The target was a SpoIIAA-like protein.

Target sequence: MQVYFEADFFIIKYSEANHVVVNKWTTTPTSDEFREAMEVLLRAMIDFKASKVISDTTCMGALLLEDQEWAASDWYMRAIEVGFSYNAIIISSDLFSEMSVQGTLDSVADSVTVNRYFSSMEDAMVWISKF

Starting minibinder: MEEERERESDEDIEKVVERAIEIAMKAVKKEREDDDDDDDEIELLFARFLAAAQIARKNKNIFAFMFFKVQFLKQLKEAR

The predicted pose of the binder on its target:
């Protein structure tokens, strides 16, 4: 995979074979780091004309609510405008198991995006390559 | 067909939000039973999650909700 962006807290790669932007949070970002990384992720989707994203959040802790709200409103609206459509979220095995017991792992769609949780990159890649 | 798909999507979002609120309430109750001294912090976490879930519902944005649910569970875990 081609490396698009690399910082201490966040890496973006692109898979030409699967036409997917793959990112990993290697630490818990500060608020400024989070918003910077999400803007770079948006640029990656534009530059590669990619509609599919895998986000590895297994090493990332909790974010500030204000940053979550910003991502869910401002960032999301801009992302769907540039084609953001399929989103795989990789979470820790512990969290994945908890959500499995809750019955909340199924793919969930709104009118624009389809979203799903995974506990491994392998499973995420298999799923997202179907689109 | 597109009208039915959008209406079905709206129903999925409502069910997902309702389920997540129920799960969050149970998690908050469990944490409060374990330690009364942390009640204010846990109440704040729940209030923030509820606000985020309502924003996701209002905007019909399931991405936001799936993101907020993961973040809430991480925050609850860290508060322990």
């Amino acid at each position: 995979m081609q490396v698009y962006f690399e910082a201490d807290f966040f890496i973006i790669k692109y898979s030409e074979a699967n036409h997917v932007v793959v990112n990993k949070w290697t630490t818990t970002p500060t608020s400024d780091e989070f918003r910077e990384a999400m803007e770079v992720l948006l640029r990656a989707m534009i530059d590669f004309k990619a509609s599919k994203v895998i986000s590895d959040t297994t090493c990332m802790g909790a974010l500030l609510l204000e940053d979550q709200e910003w991502a869910a409103s401002d960032w999301y609206m801009r992302a769907i405008e540039v084609g953001f459509s399929y989103n795989a979220i990789i979470i820790s095995s512990d969290l994945f198991s908890e959500m499995s017991v809750q019955g909340t792992l199924d793919s969930v769609a709104d009118s624009v995006t389809v979203n799903r949780y995974f506990s491994s990159m392998e499973d995420a890649m298999v799923w997202i390559s179907k689109f | 067909m597109e009208e039915e798909r959008e209406r079905e999507s709206d129903e999925d979002i409502e069910k997902v939000v309702e389920r997540a609120i129920e799960i969050a309430m149970k998690a908050v109750k469990k944490e409060r039973e374990d330690d009364d001294d942390d009640d204010d912090e846990i109440e704040l976490l729940f209030a923030r999650f509820l606000a985020a879930a309502q924003i996701a519902r209002k905007n019909k944005n399931i991405f936001a909700f799936m993101f907020f649910k993961v973040q809430f569970l991480k925050q609850l875990k860290e508060a322990r």

All structures and outcomes here were computed predictions, and none was tested by experiment.

The first candidate combined I23V in helix 1 of the binder with F68W in helix 3, and its predicted binding was poorer than that of the starting design, which remained the reference. One replacement shortened an aliphatic side chain and the other enlarged an aromatic one, but neither design could be placed reliably on the target, so no contacts explained the decline.

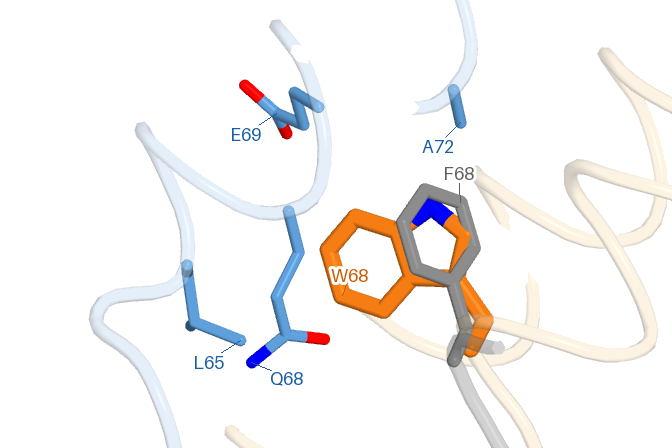
Binder replacement F68W, with the old side chain in gray, the new one in orange, and target residues L65, Q68, E69 and A72 in blue. In every panel, a dashed line is a polar contact in that particular model; a bond that most other predictions lack is treated as absent in the text.

Modeled binding by the I62P candidate trailed that of the reference. Proline lacks an amide hydrogen and restricts the backbone, which may have mattered at the start of helix 3, though the binding mode was still uncertain.

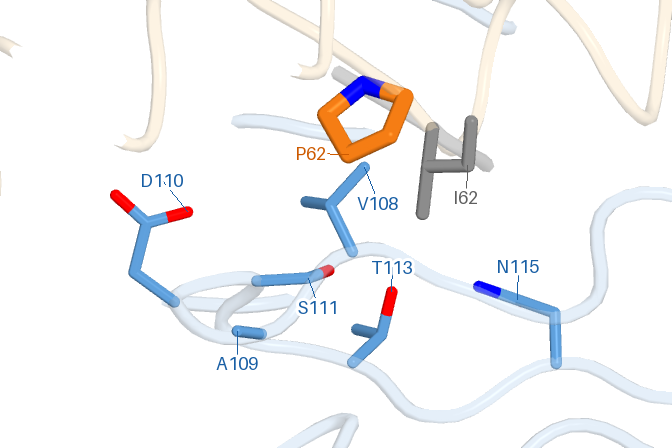
Binder replacement I62P with target residues V108, A109 and D110.

Pairing R19L in helix 1 with F68M in helix 3 appeared to impair binding in the model. The binder gave up a positive charge and an aromatic ring, but without a trustworthy complex neither loss could be tied to the result.

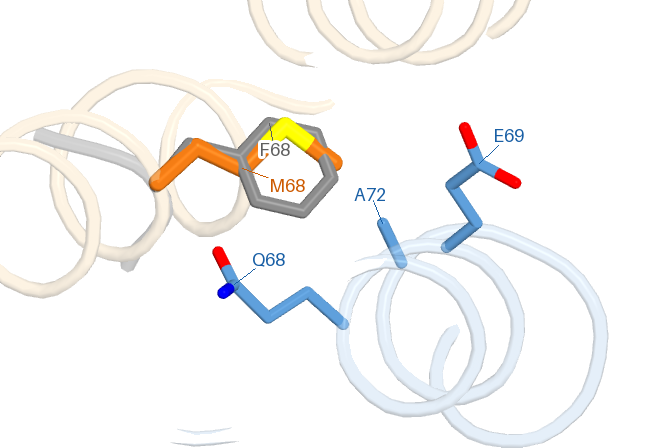
Binder replacement F68M with target residues Q68, E69 and A72.

With N61E, in the loop before helix 3, made alongside F68W, binding was expected to be comparable, and the reference was kept. Adding a carboxylate and a larger ring left the binder's position as unsettled as before.

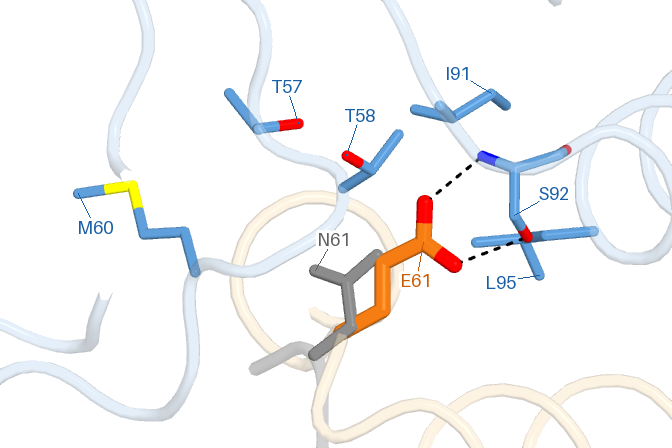
Binder replacement N61E, with the old binder laid onto the new pose, and target residues T57, T58, M60 and I91.

Predicted binding by the candidate carrying A64G and K74M, both in helix 3, surpassed that of the reference, and both replacements were carried forward. The binder now had a defined position, with its M74 lying against target loop residues G61 and A62 and its G64 just grazing target A72. Methionine plausibly suited that small, uncharged patch better than lysine, although its effect could not be separated from that of the glycine.

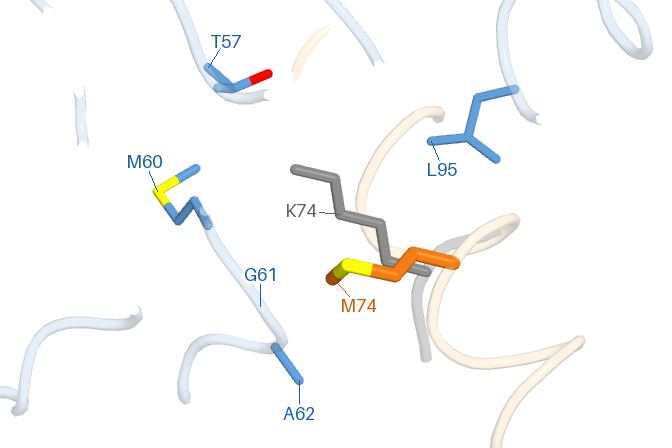
Binder replacement K74M with target residues M60, G61, A62 and L95.

Modeled next were K69L and K77H in helix 3, which appeared to enhance binding greatly and gave a new reference. Binder K69 had rested on target M99 and hydrogen-bonded to target T104, whereas leucine only brushed M99. Binder K77 had scarcely reached target D94 and E98, whereas histidine formed a hydrogen bond to E98.

The interface also shifted elsewhere. Binder I23 and F67 gained contacts with target M99 and A71, respectively, and binder F63 moved from target N87 to N115, while binder R19 and the backbone of binder I62 lost hydrogen bonds. Removing a charge beside the target's methionine may have favored this rearrangement, but neither replacement was tested alone.

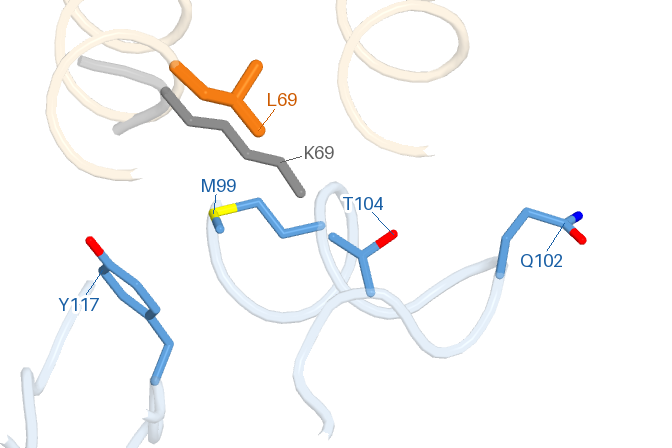
Binder replacement K69L with target residues M99, Q102, T104 and Y117.

When R19H and L73I were made, predicted binding was poorer. In helix 1, binder R19 had lightly touched target Q102, G103 and T104, and histidine kept no steady contact. In helix 3, binder L73 had spanned target L95, E98 and M99, while isoleucine reached only L95. Either loss of reach could have accounted for the decline, and the pair was dropped.

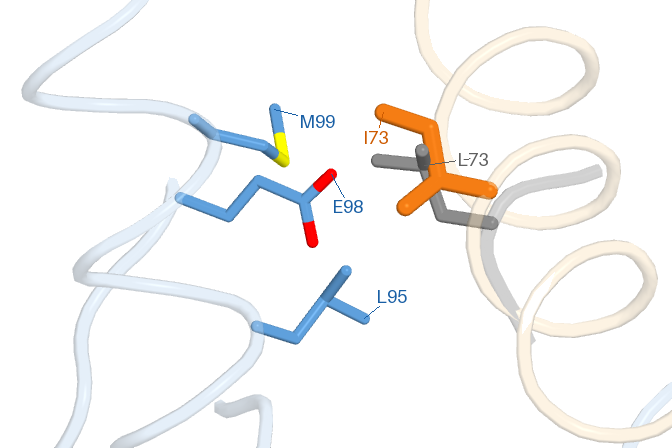
Binder replacement L73I with target residues L95, E98 and M99.

Computed binding by the M66Q candidate fell behind that of the reference. Like methionine, glutamine at this helix 3 position lay against target Y117, but binder I23, F63 and M74 lost their respective contacts with target M99, W75 and L95. A polar amide was probably a poorer partner for the tyrosine ring than the nonpolar thioether, with consequences for how the whole helix sat.

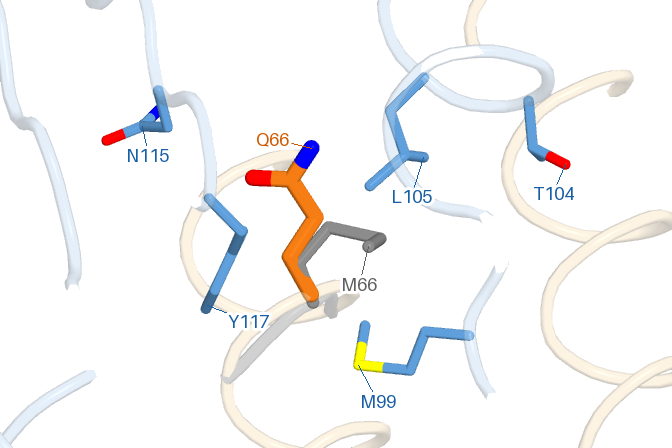
Binder replacement M66Q with target residues M99, L105 and Y117.

In the model, L73Y appeared to impair binding severely. Tyrosine met the same target residues as leucine, L95, E98 and M99, but contacts changed farther away. Binder F63 slipped from target N115 to N87, binder M66 picked up N115, and the backbone of binder I62 hydrogen-bonded to target D110. Meanwhile binder I23 and M74 parted from target M99 and A62. This suggested that the rigid ring could be accommodated only by reseating the binder.

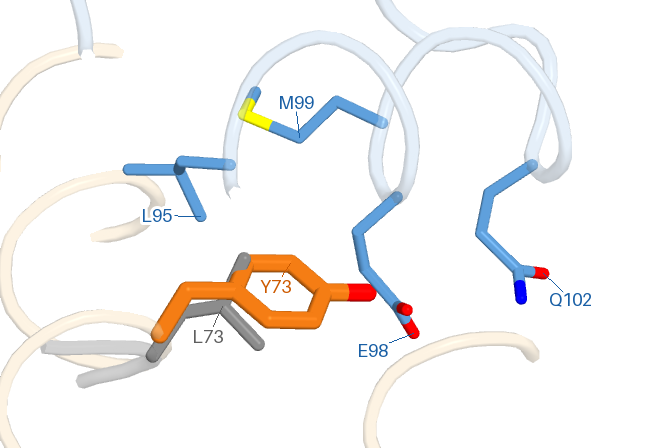
Binder replacement L73Y with target residues L95, E98, M99 and Q102.

With N61W and V70R together, binding was expected to be far poorer, and the binder could no longer be positioned with confidence. Its loop residue N61 had hydrogen-bonded to the backbone of target A72 and leaned on target Y76, while its V70, in helix 3, had sat against target M99 and Y117. A bulky indole in place of the small amide, or a long charged chain in that largely nonpolar site, could each have been disruptive.

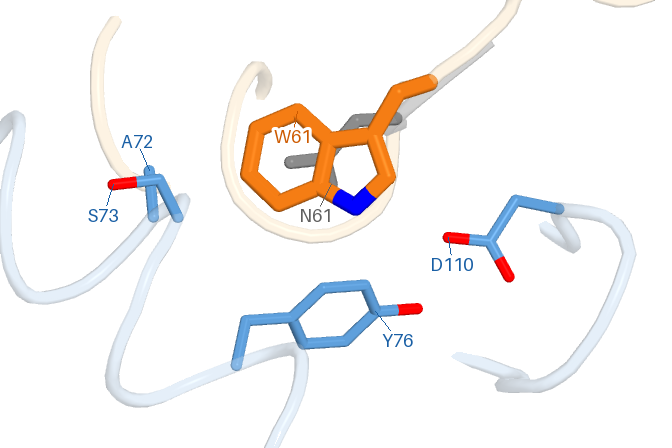
Binder replacement N61W, with the variant laid onto the earlier design's pose, and target residues A72, S73, Y76 and D110.

Predicted binding by the L73R candidate exceeded that of the reference, which it replaced. Arginine gave up leucine's contact with target L95 but stayed against M99, adding a salt bridge to E98 and a hydrogen bond to Q102 on the same target helix. Its flexible stem apparently served the nonpolar part of this site, while its guanidinium engaged the polar part as leucine, isoleucine and tyrosine had not. Elsewhere, binder I13, F63 and F68 gained contacts with target V108, A72 and L65, respectively, although binder I23 left target M99 and binder Q75 lost a hydrogen bond to the backbone of target L63.

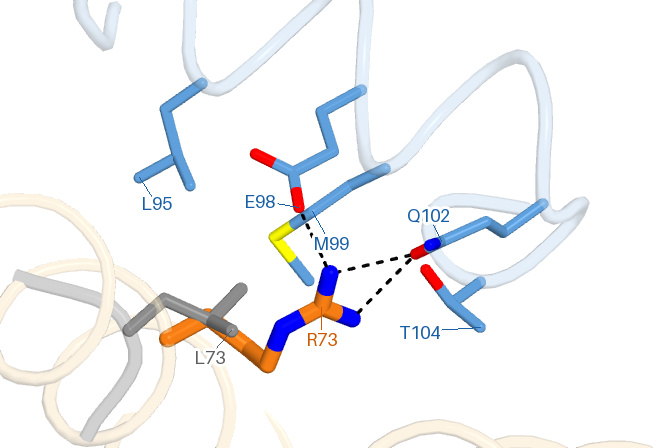
Binder replacement L73R with target residues L95, E98, M99 and Q102.

Modeled together, A56L in helix 2 and M74V in helix 3 appeared to weaken binding greatly. Binder A56 had made no lasting contact, and leucine merely skimmed target A72, while valine kept methionine's contacts with target G61 and A62. Binder M66 gained interactions along target N115 to Y117, but binder V70 lost target M99 and binder Q71 lost its hydrogen bond to target Q68. The short, β-branched valine may have shifted helix 3, though the added bulk at position 56 could also have done so.

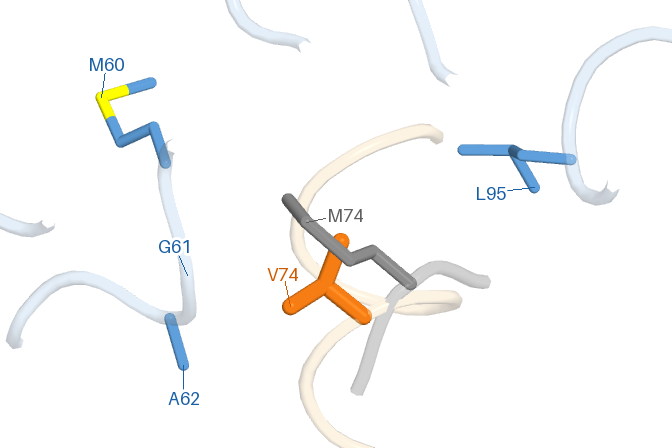
Binder replacement M74V with target residues M60, G61, A62 and L95.

Once F67T and F68H were introduced in the middle of helix 3, predicted binding was far poorer. Binder F67 had nestled against target L63, Q68 and A71, and threonine hardly reached Q68. Binder F68 had covered target L65, Q68, E69 and A72, of which histidine kept only Q68 and E69, with a hydrogen bond to the former. Binder Q71 lost its own hydrogen bond to that glutamine, and binder I23 left target T104. The new polar contact presumably could not make up for so much lost hydrophobic surface.

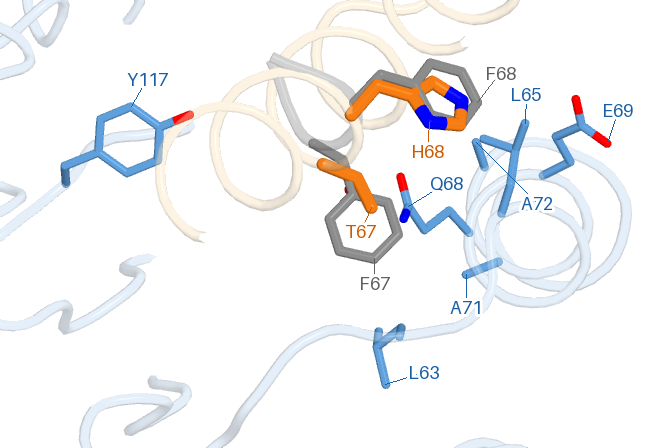
Binder replacements F67T and F68H with target residues L63, L65, Q68, E69, A71 and A72.

Computed binding by the candidate with F63V and R80Q trailed far behind that of the reference, and its placement became unreliable. Binder F63, early in helix 3, had been surrounded by target A72, W75, Y76, F84 and N115, whereas the binder's terminal R80 had no steady partner. The likelier cause was therefore that valine was too small for this aromatic pocket.

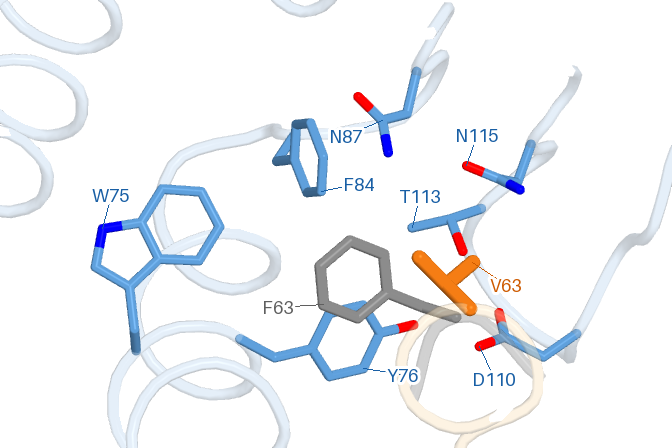
Binder replacement F63V with target residues W75, Y76, F84 and N115.

Q75E, modeled alone, appeared to damage binding badly and left the complex ill defined. Binder Q75, late in helix 3, had simply rested against target A62, a modest contact that did not explain so large an effect. Since glutamate has nearly the same shape, a negative charge may have been unwelcome beside the target's loop carbonyls and the acidic helix that followed.

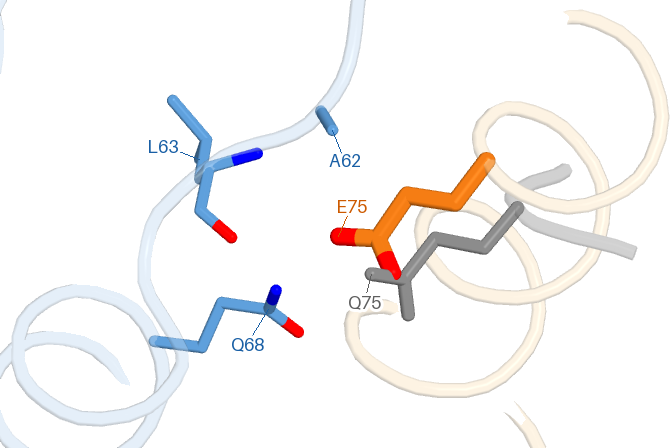
Binder replacement Q75E with target residues A62, L63 and Q68.

With M1S and F63V, binding was expected to be far poorer, and no dependable orientation emerged. Binder M1, at the amino terminus, had made no persistent contact with the target. Seeing the same collapse with two different peripheral replacements strengthened the inference that losing the ring of binder F63 was responsible.

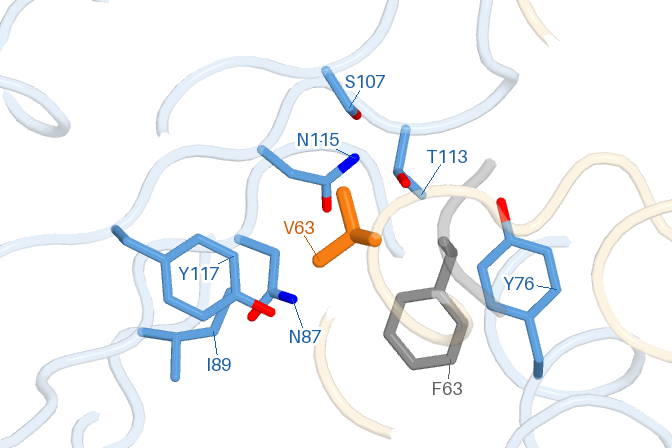
Binder replacement F63V with target residues Y76, N87, N115 and Y117.

Predicted binding by the candidate with F63I and Q71N fell far short of that of the reference, and its position on the target was uncertain. Binder Q71, in helix 3, had lain against target L63 and Q68, hydrogen-bonding to the backbone of the first and also to the second. Asparagine, one methylene shorter, may have failed to bridge them, and isoleucine probably fitted the aromatic pocket little better than valine. The two effects could not be separated.

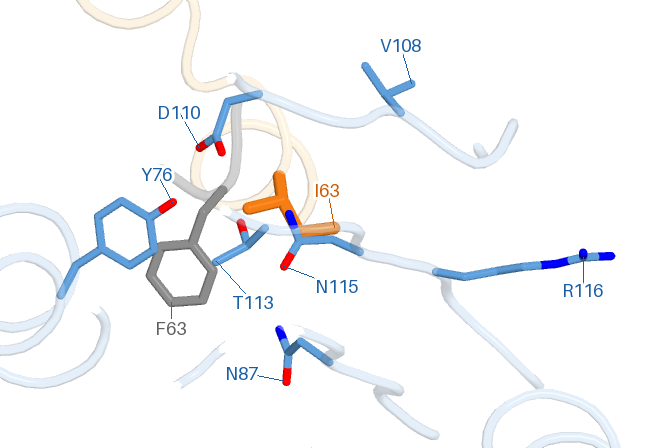
Binder replacement F63I, with the variant laid onto the earlier design's pose, and target residues Y76, N87 and N115.

The best design overall was the reference established by L73R, which also carried A64G, K69L, K74M and K77H. It had a confidently modeled interface and was predicted to bind far better than the start.

Final sequence: MEEERERESDEDIEKVVERAIEIAMKAVKKEREDDDDDDDEIELLFARFLAAAQIARKNKNIFGFMFFLVQFRMQLHEAR

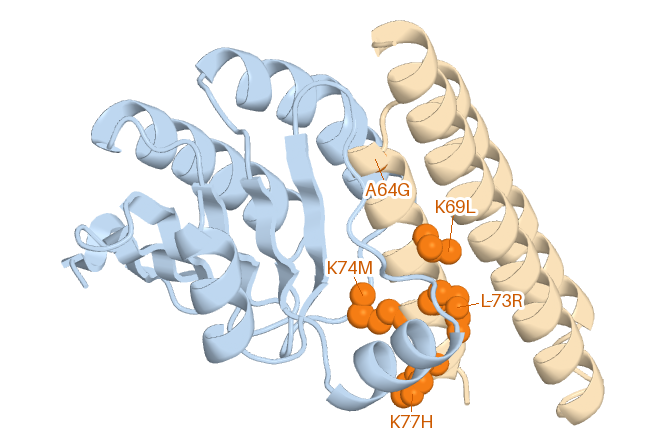
The whole final complex, with the target in pale blue, the binder in pale orange, and side chains that differ from the start as orange spheres.

Taken together, the predictions favored a binder whose helix 3 presented a broad hydrophobic surface. They favored phenylalanine at binder position 63 for the target pocket of W75, Y76 and F84, and a phenylalanine pair at 67 and 68 for the target stretch from L63 to A72. Nonpolar side chains at binder positions 66, 69 and 70 suited the patch formed by target M99, L105 and Y117, as methionine at 74 suited target G61 and A62. Binder I13, I23 and I62 extended the packing along target Q102 to D110.

Around that core, the predictions favored polar residues with specific partners: binder R73 for target E98 and Q102, binder Q71 for target L63 and Q68, and binder N61 for the backbone of target A72. Binder R19 added a hydrogen bond to the backbone of target Q102, and binder R48 a salt bridge to target E66. Single replacements in the binder argued against proline at 62, glutamine at 66, isoleucine or tyrosine at 73, and a negative charge at 75. Paired replacements argued, less directly, against shrinking the side chains at 63, 67, 68, 71 or 74, and against bulk at 61 or charge at 70.